The target is an antibiotic biosynthesis monooxygenase from Actinomycetes.

Target sequence: MFAVTRLRVPEDDVPAFTAAVDALLAALAARPGHRGGDVGRCVDDPALWALVTRWDGVGAYRRALSAAEVKIAGAPVWVHALDEPGVYDPI

Starting antibody Fv, numbered sequentially along each chain: VH: EVQLEESGGGLVTPGGSLRLSCAASGYTSEVIDMSWVRQTPEKRLEWVAFISVADDSTSYPDTVKGRFTISRDDAKNTLYLQMSSLQSEDTAMYYCTRYTLAHTWYWGRGTTLTVSS VL: QAVVTQESALTTSPGETVTLTCRSSTGAITEGNYANWVQEKPDHLFTGLIGATKKRYAGVPVRFSGSLIGGKAALTITGAQTEDEAIYFCALLYDNYIVFGGGTKLTVL

The two are predicted to dock like this:
Amino acid sequence: MFAVTRLRVPEDDVPAFTAAVDALLAALAARPGHRGGDVGRCVDDPALWALVTRWDGVGAYRRALSAAEVKIAGAPVWVHALDEPGVYDPI
Amino acid sequence: EVQLEESGGGLVTPGGSLRLSCAASGYTSEVIDMSWVRQTPEKRLEWVAFISVADDSTSYPDTVKGRFTISRDDAKNTLYLQMSSLQSEDTAMYYCTRYTLAHTWYWGRGTTLTVSS
Amino acid sequence: QAVVTQESALTTSPGETVTLTCRSSTGAITEGNYANWVQEKPDHLFTGLIGATKKRYAGVPVRFSGSLIGGKAALTITGAQTEDEAIYFCALLYDNYIVFGGGTKLTVL
């Protein structure tokens, strides 16, 4: 499965956000069942970002999100997240 | 968005038992934690049960430990609170809550429990 | 165990800026405590306002903002409205438990 988290990041926050998302991606990559991750900035809307991660299953993703290291690294990232469904089953 | 609705509250005598249910609608895949919270007649908010979605580990304050049990049914998208050995101090409005990845803490409408002789 | 302390009551007027605070007995509140602010209106209606220290929930007016000030969590209402009269609770979210403050009754006259 893959997860898509869209984020709205004010320009003044971008330096701190990019450092924080790098730390978060590293923490997620250390979790069992992680299969890849990437972060990108929307070409047409510079305040909009997407974090995409790939997992063996929804369970691996949920366990990763609950890990202490991921909660610590994720706090300054998830504050920007849009509250919307983000988990997808590939077809 | 998530919507939560509690049910199962009512009047019980001291020493009685009751099970609360909480039905949820909306997305559930990015819910991190679920909890039961109560508001006493004195308007104090108290956490009374916690369950982690990752591994179903549970936690309770000492005031209810051994008397209250939180559980969930993922297929029914429902959270439960089994309460036993109820005391007058357990009289409160009981809310189910869910905490999401997006740092959104959803609350239900609450259900009333009254423990009285 | 942490005790979370809030002002018991504050009074403000429409258009004024008011700040509610939330303090932990165990030390400074950090972003890792996931400070939350919830509003209670008279019908036992709880509405989340702010999560993770400063994240405004969807639909919450921009006059509400959250921050950390001097080791406390703070809820600031910039340009208070009469409908903001309510009880405001802060909560600290730990890995497996929650600690609530006692609530602040905000009166808008």

All structures and outcomes here are computed predictions, not experimental measurements.

## Design 1

Heavy Glu30 in CDR-H1 touches target Val87 and hydrogen-bonds to target Tyr61 and the Gly86 backbone. What does heavy E30I do?

Result: It is predicted to boost binding greatly, and this design becomes the parent. Ile30 lies against target Tyr61, Arg62, Leu65 and Val87, while heavy Thr100 gains a hydrogen bond to target Asp83. The patch around position 30 probably suits a hydrophobic side chain better than a carboxylate, which is costly to take out of water.

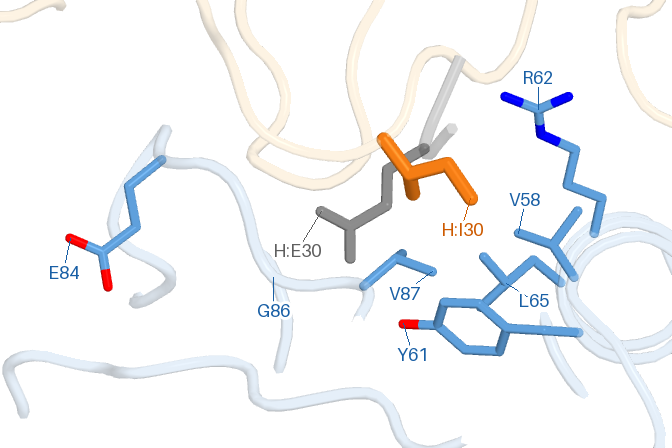
Heavy E30I near target Tyr61, Arg62, Leu65 and Val87, with the old side chain gray, the new one orange and target residues blue. The close-ups each come from a single predicted structure, whose polar contacts are dashed; the text goes by what most predictions agree on, which may be fewer bonds.

## Design 2

Light Tyr34 in CDR-L1 touches target Ala75 and hydrogen-bonds to the Lys71 backbone. Light Lys55 in CDR-L2 touches target Val79 and hydrogen-bonds to the Ala81 backbone. How do light Y34F and K55Y fare together?

Result: The design ranks lower, so the parent stays. Phe34 meets target Lys71 and Ile72, Tyr55 meets target Ala75, Pro76 and Val79, and the antibody shifts. Both backbone bonds disappear, a plausible cost, though neither replacement is isolated.

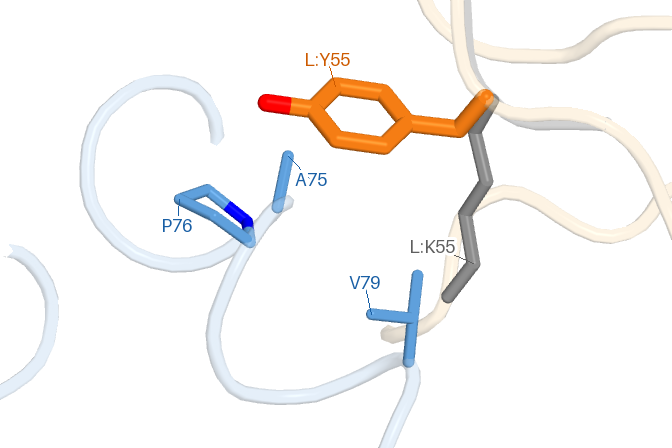
Light K55Y near target Ala75, Pro76 and Val79, with the old binder laid onto the new pose.

## Design 3

Heavy Ser52 in CDR-H2 has no lasting contact with the target, and heavy Thr104 in CDR-H3 grazes target Asp83. What follows from heavy S52Q and T104I?

Result: The design ranks higher and becomes the parent. Ile104 rests against target Asp83, and Gln52 brushes target Lys71. Hydrogen bonds appear between the heavy Val31 backbone and target Arg62, and between light Lys55 and the target Val79 backbone. Heavy Arg72 no longer sits near target Arg62. Closer packing and less repulsion may help, but neither replacement can be credited alone.

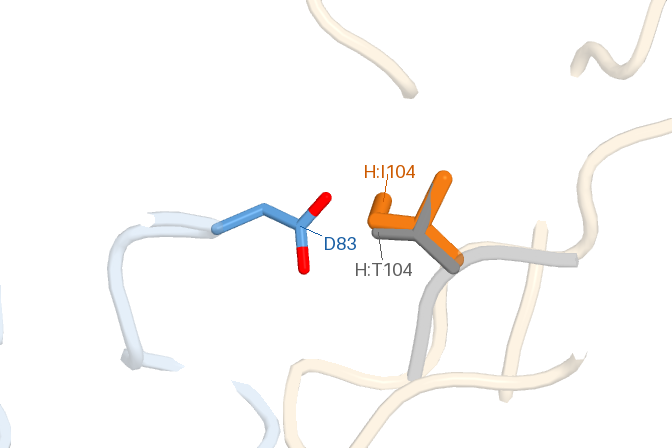
Heavy T104I beside target Asp83.

## Design 4

Heavy His103 in CDR-H3 touches target Trp78 and Val79, and light Asp95 in CDR-L3 forms a salt bridge with target Lys71. What happens with heavy H103N and light D95S?

Result: The ranking is about level, and the parent is kept. Asn103 touches target Trp78 and hydrogen-bonds to the Val79 backbone, while Ser95 only skims target Lys71. The salt bridge may matter little, or the new bond may offset its loss.

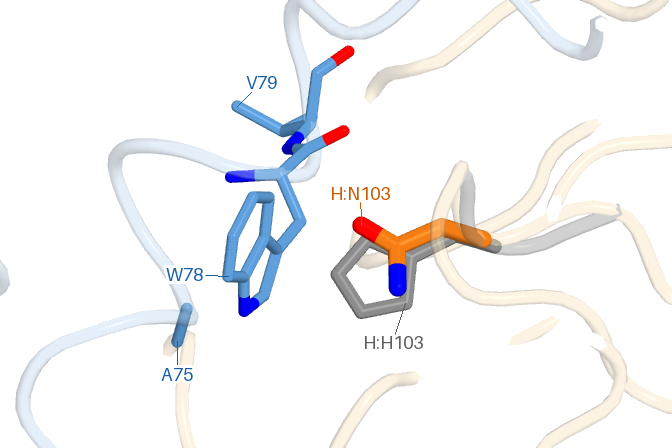
Heavy H103N near target Ala75, Trp78 and Val79.

## Design 5

Heavy Thr28 in CDR-H1 touches target Asp83, and heavy Ala102 in CDR-H3 touches target Ala81 and Asp83. How do heavy T28S and A102L compare with the parent?

Result: By the model, the antibody is far less likely to bind, and both are dropped. It cannot be placed reliably, so no new contacts can be read. Leucine may overfill alanine's space, though Ser28 could contribute.

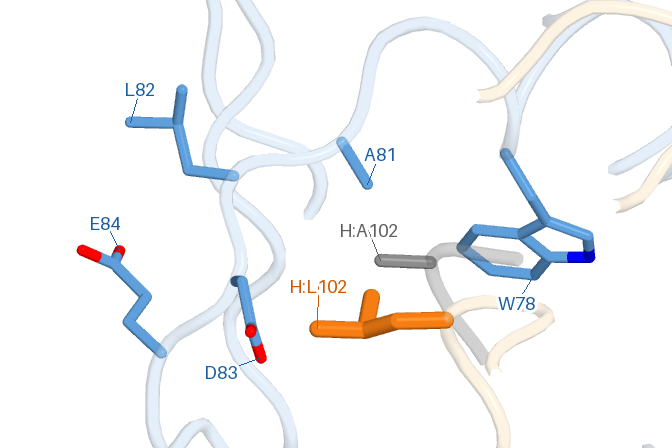
Heavy A102L with target Trp78, Ala81 and Asp83.

## Design 6

Heavy Ile30 sits against target Tyr61, Arg62 and Leu65. What is the effect of heavy I30Y?

Result: It is predicted to diminish binding sharply and is not kept. Tyr30 touches target Arg62 and Leu65 and hydrogen-bonds to that arginine, but the Tyr61 contact goes, as does heavy Val31's backbone bond. The ring probably fits less well than a compact aliphatic group.

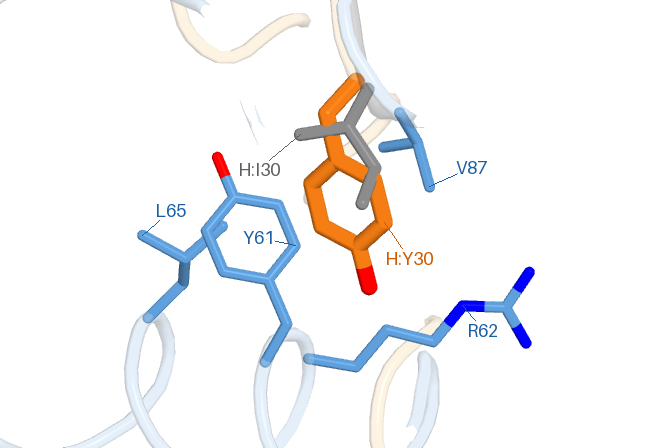
Heavy I30Y among target Tyr61, Arg62, Leu65 and Val87.

## Design 7

Heavy Leu101 in CDR-H3 lies against target Leu65 and Trp78, and light Tyr34 touches target Ala75. Where do heavy L101N and light Y34R leave the design?

Result: It ranks far lower, and the parent stands. Asn101 keeps leucine's neighbors, while Arg34 approaches target Lys71. A polar amide on a hydrophobic patch, repulsion between positive charges, or both may outweigh a new salt bridge from heavy Asp33 to target Lys71.

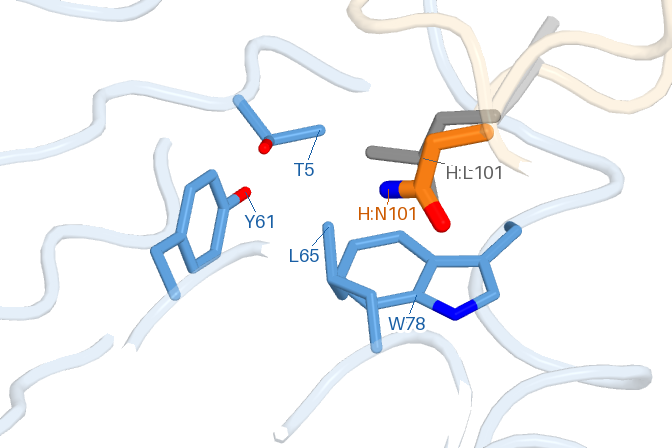
Heavy L101N near target Tyr61, Leu65 and Trp78.

## Design 8

Heavy Ile30 contacts target Tyr61, Arg62 and Leu65, and light Lys55 hydrogen-bonds to the backbone of target Val79 and Ala81. What do heavy I30Q and light K55R bring?

Result: The pair is predicted to diminish binding and is set aside. Arg55 adds a bond to the target Trp78 backbone. Gln30 hydrogen-bonds to target Tyr61 but leaves Arg62 and Leu65 for Pro85 and Gly86, and heavy Ser29 loses its backbone bonds to the target. Gln30 resembles the original glutamate, suggesting that lost hydrophobic contact is the cost, although the replacements are not separated.

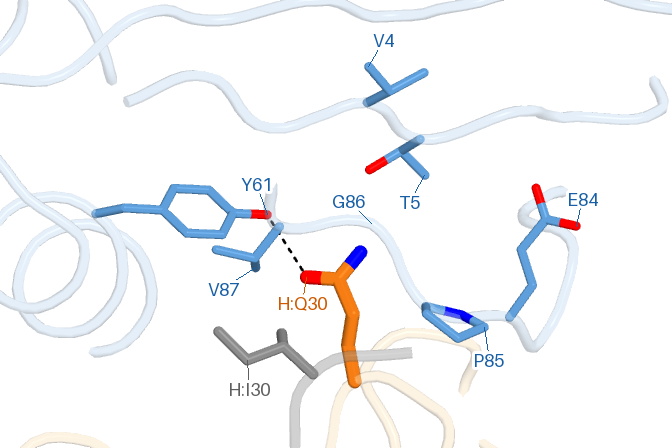
Heavy I30Q near target Tyr61, Pro85 and Gly86.

## Design 9

Light Tyr34 leans on target Ala75. How does light Y34E fare?

Result: Predicted binding is essentially unchanged, and the parent remains. Glu34 finds no consistent partner on the target, so the tyrosine's contact probably contributes little in this parent.

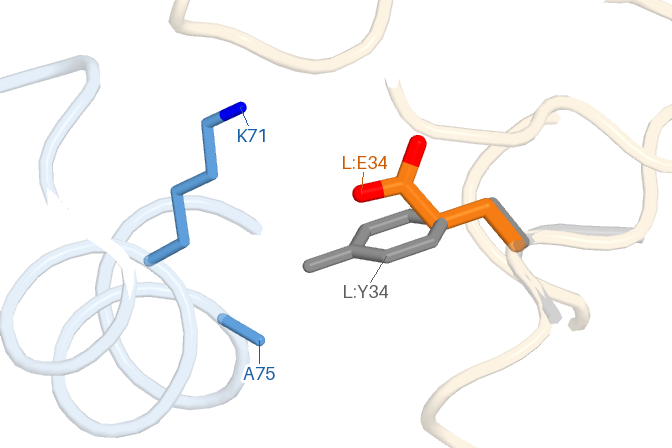
Light Y34E with target Lys71 and Ala75.

## Design 10

Heavy Ser29 in CDR-H1 hydrogen-bonds to target Asp83 through side chain and backbone, and pairs backbone to backbone with target Glu84. Heavy Val53 in CDR-H2 touches target Arg62. What comes of heavy S29N and V53E?

Result: The design ranks far lower and is discarded. Asn29 keeps the backbone bonds, but its side chain bonds to the backbone of target Leu82 and Glu84 instead of Asp83. Glu53 gains a salt bridge with target Arg62. The contacts do not readily explain so large a drop, though losing serine's bond may contribute.

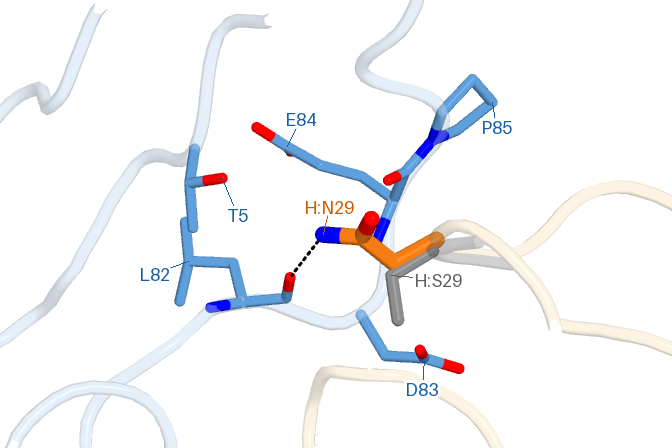
Heavy S29N beside target Leu82, Asp83 and Glu84.

## Design 11

Heavy Tyr106 in CDR-H3 touches and hydrogen-bonds to target Asp83. What does heavy Y106S do?

Result: The antibody is much less likely to bind, by the model, so tyrosine stays. Ser106 loses touch with the target, and heavy Thr28's contact and Ser29's hydrogen bonds with target Asp83 also vanish. The long tyrosine probably holds that aspartate in place for its other partners.

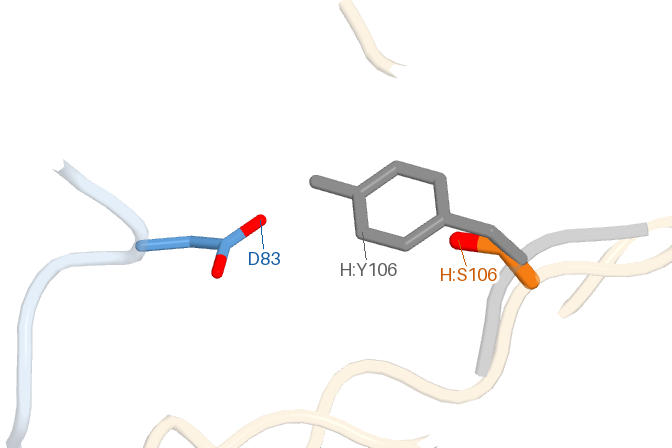
Heavy Y106S with target Asp83.

## Design 12

Heavy Leu101 contacts target Leu65 and Trp78. How does its isomer compare in heavy L101I?

Result: The design ranks lower, and leucine is retained. Ile101 touches the same residues, so the contacts offer no explanation. Branching nearer the backbone may worsen the fit.

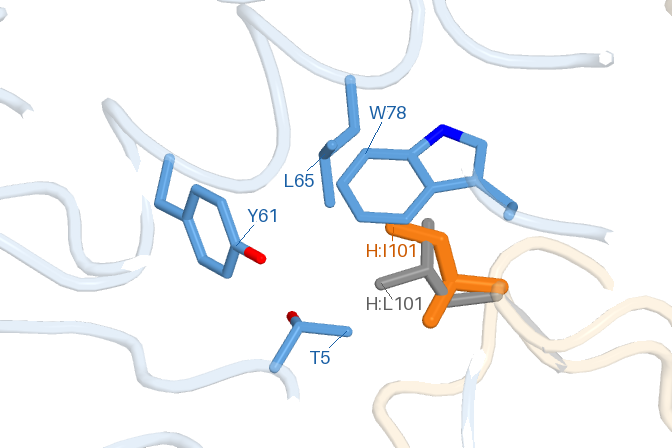
Heavy L101I near target Tyr61, Leu65 and Trp78.

## Design 13

Heavy Val31 in CDR-H1 hydrogen-bonds to target Arg62 through its backbone. What happens with heavy V31W?

Result: It is predicted to diminish binding greatly and is dropped. No dependable bound arrangement emerges. The bulky indole may distort the loop that presents heavy Ser29 and Ile30.

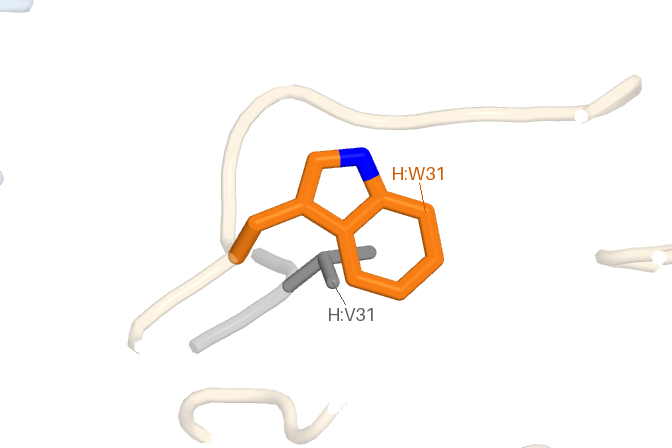
Heavy V31W, with no target residue close enough to be drawn.

## Design 14

Heavy Ala102 nestles against target Ala81 and Asp83. What is the effect of heavy A102H?

Result: The design ranks far lower, leaving the parent in place. His102 touches target Trp78 and Ala81 and hydrogen-bonds to the Leu82 backbone. However, heavy Thr28 and Ser29 lose their packing against target Asp83, and Ser29 loses its backbone pairing with target Glu84. As may be true of leucine in Design 5, the larger residue seems to crowd this region.

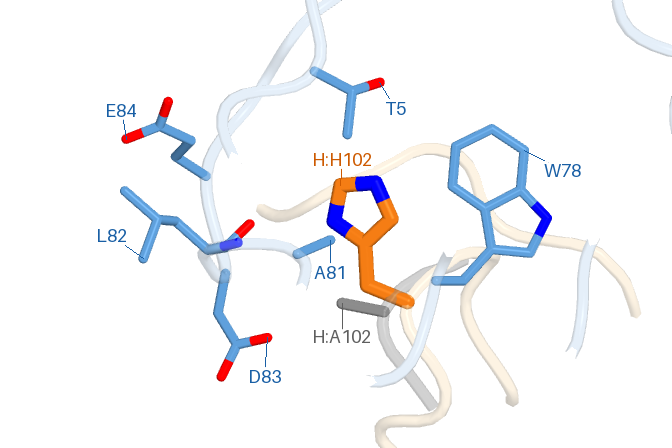
Heavy A102H near target Trp78, Ala81, Leu82 and Asp83.

## Design 15

Heavy Ser29 hydrogen-bonds to target Asp83 and the Glu84 backbone. What follows from heavy S29F?

Result: By the model, this design is far less likely to bind, and serine stays. Its position on the target is too uncertain to assign contacts. Phenylalanine lacks the hydroxyl and is probably too large to sit against the target loop.

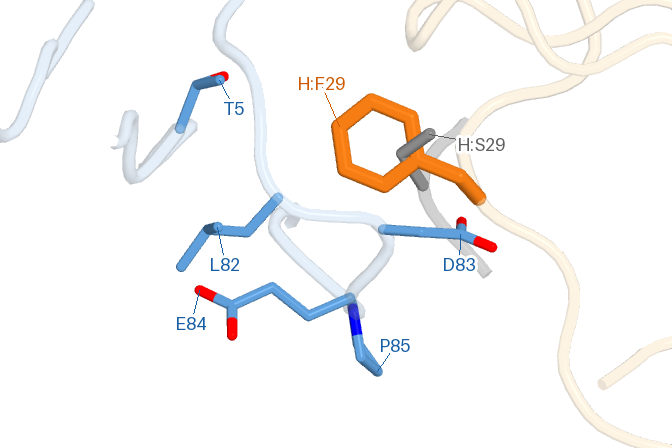
Heavy S29F with target Leu82, Asp83, Glu84 and Pro85.

## What the predictions favor

The best overall is Design 3, which carries heavy E30I, S52Q and T104I and ranks far higher than the start.

Final sequence: VH: EVQLEESGGGLVTPGGSLRLSCAASGYTSIVIDMSWVRQTPEKRLEWVAFIQVADDSTSYPDTVKGRFTISRDDAKNTLYLQMSSLQSEDTAMYYCTRYTLAHIWYWGRGTTLTVSS VL: QAVVTQESALTTSPGETVTLTCRSSTGAITEGNYANWVQEKPDHLFTGLIGATKKRYAGVPVRFSGSLIGGKAALTITGAQTEDEAIYFCALLYDNYIVFGGGTKLTVL

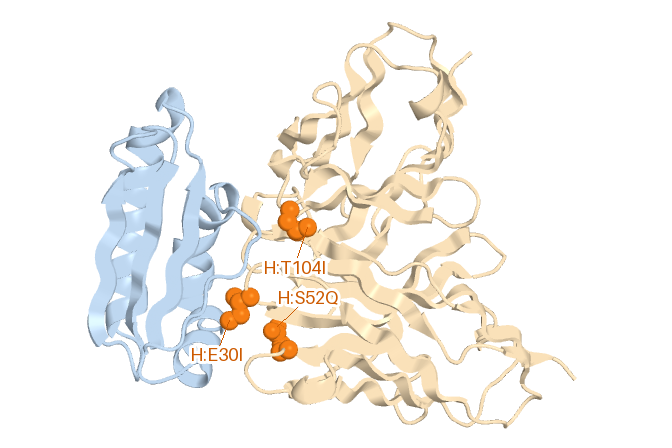
The final complex, with the target pale blue, the binder pale orange and side chains that differ from the start as orange spheres.

The predictions favor well-fitted aliphatic side chains against the target's helices: isoleucine at heavy 30 for target Tyr61, Arg62 and Leu65, and leucine at heavy 101 for target Leu65 and Trp78. Around target Asp83, they favor hydrogen bonds from heavy Ser29, Thr100 and Tyr106, with a small alanine at heavy 102. Heavy Gln52 and Ile104 are supported only as a pair.

In the light chain, Lys55 bonds to the target backbone and seems worth keeping, though it is never changed alone. Light 34 tolerates glutamate, and heavy 103 and light 95 tolerate a joint change.

The model disfavors bulky rings at heavy 29, 30, 31 and 102, a short side chain at heavy 106, and probably polar groups at heavy 30 and 101. An extra hydrogen bond or salt bridge is no assurance of better predicted binding, especially if the contacts around target Asp83 are disturbed.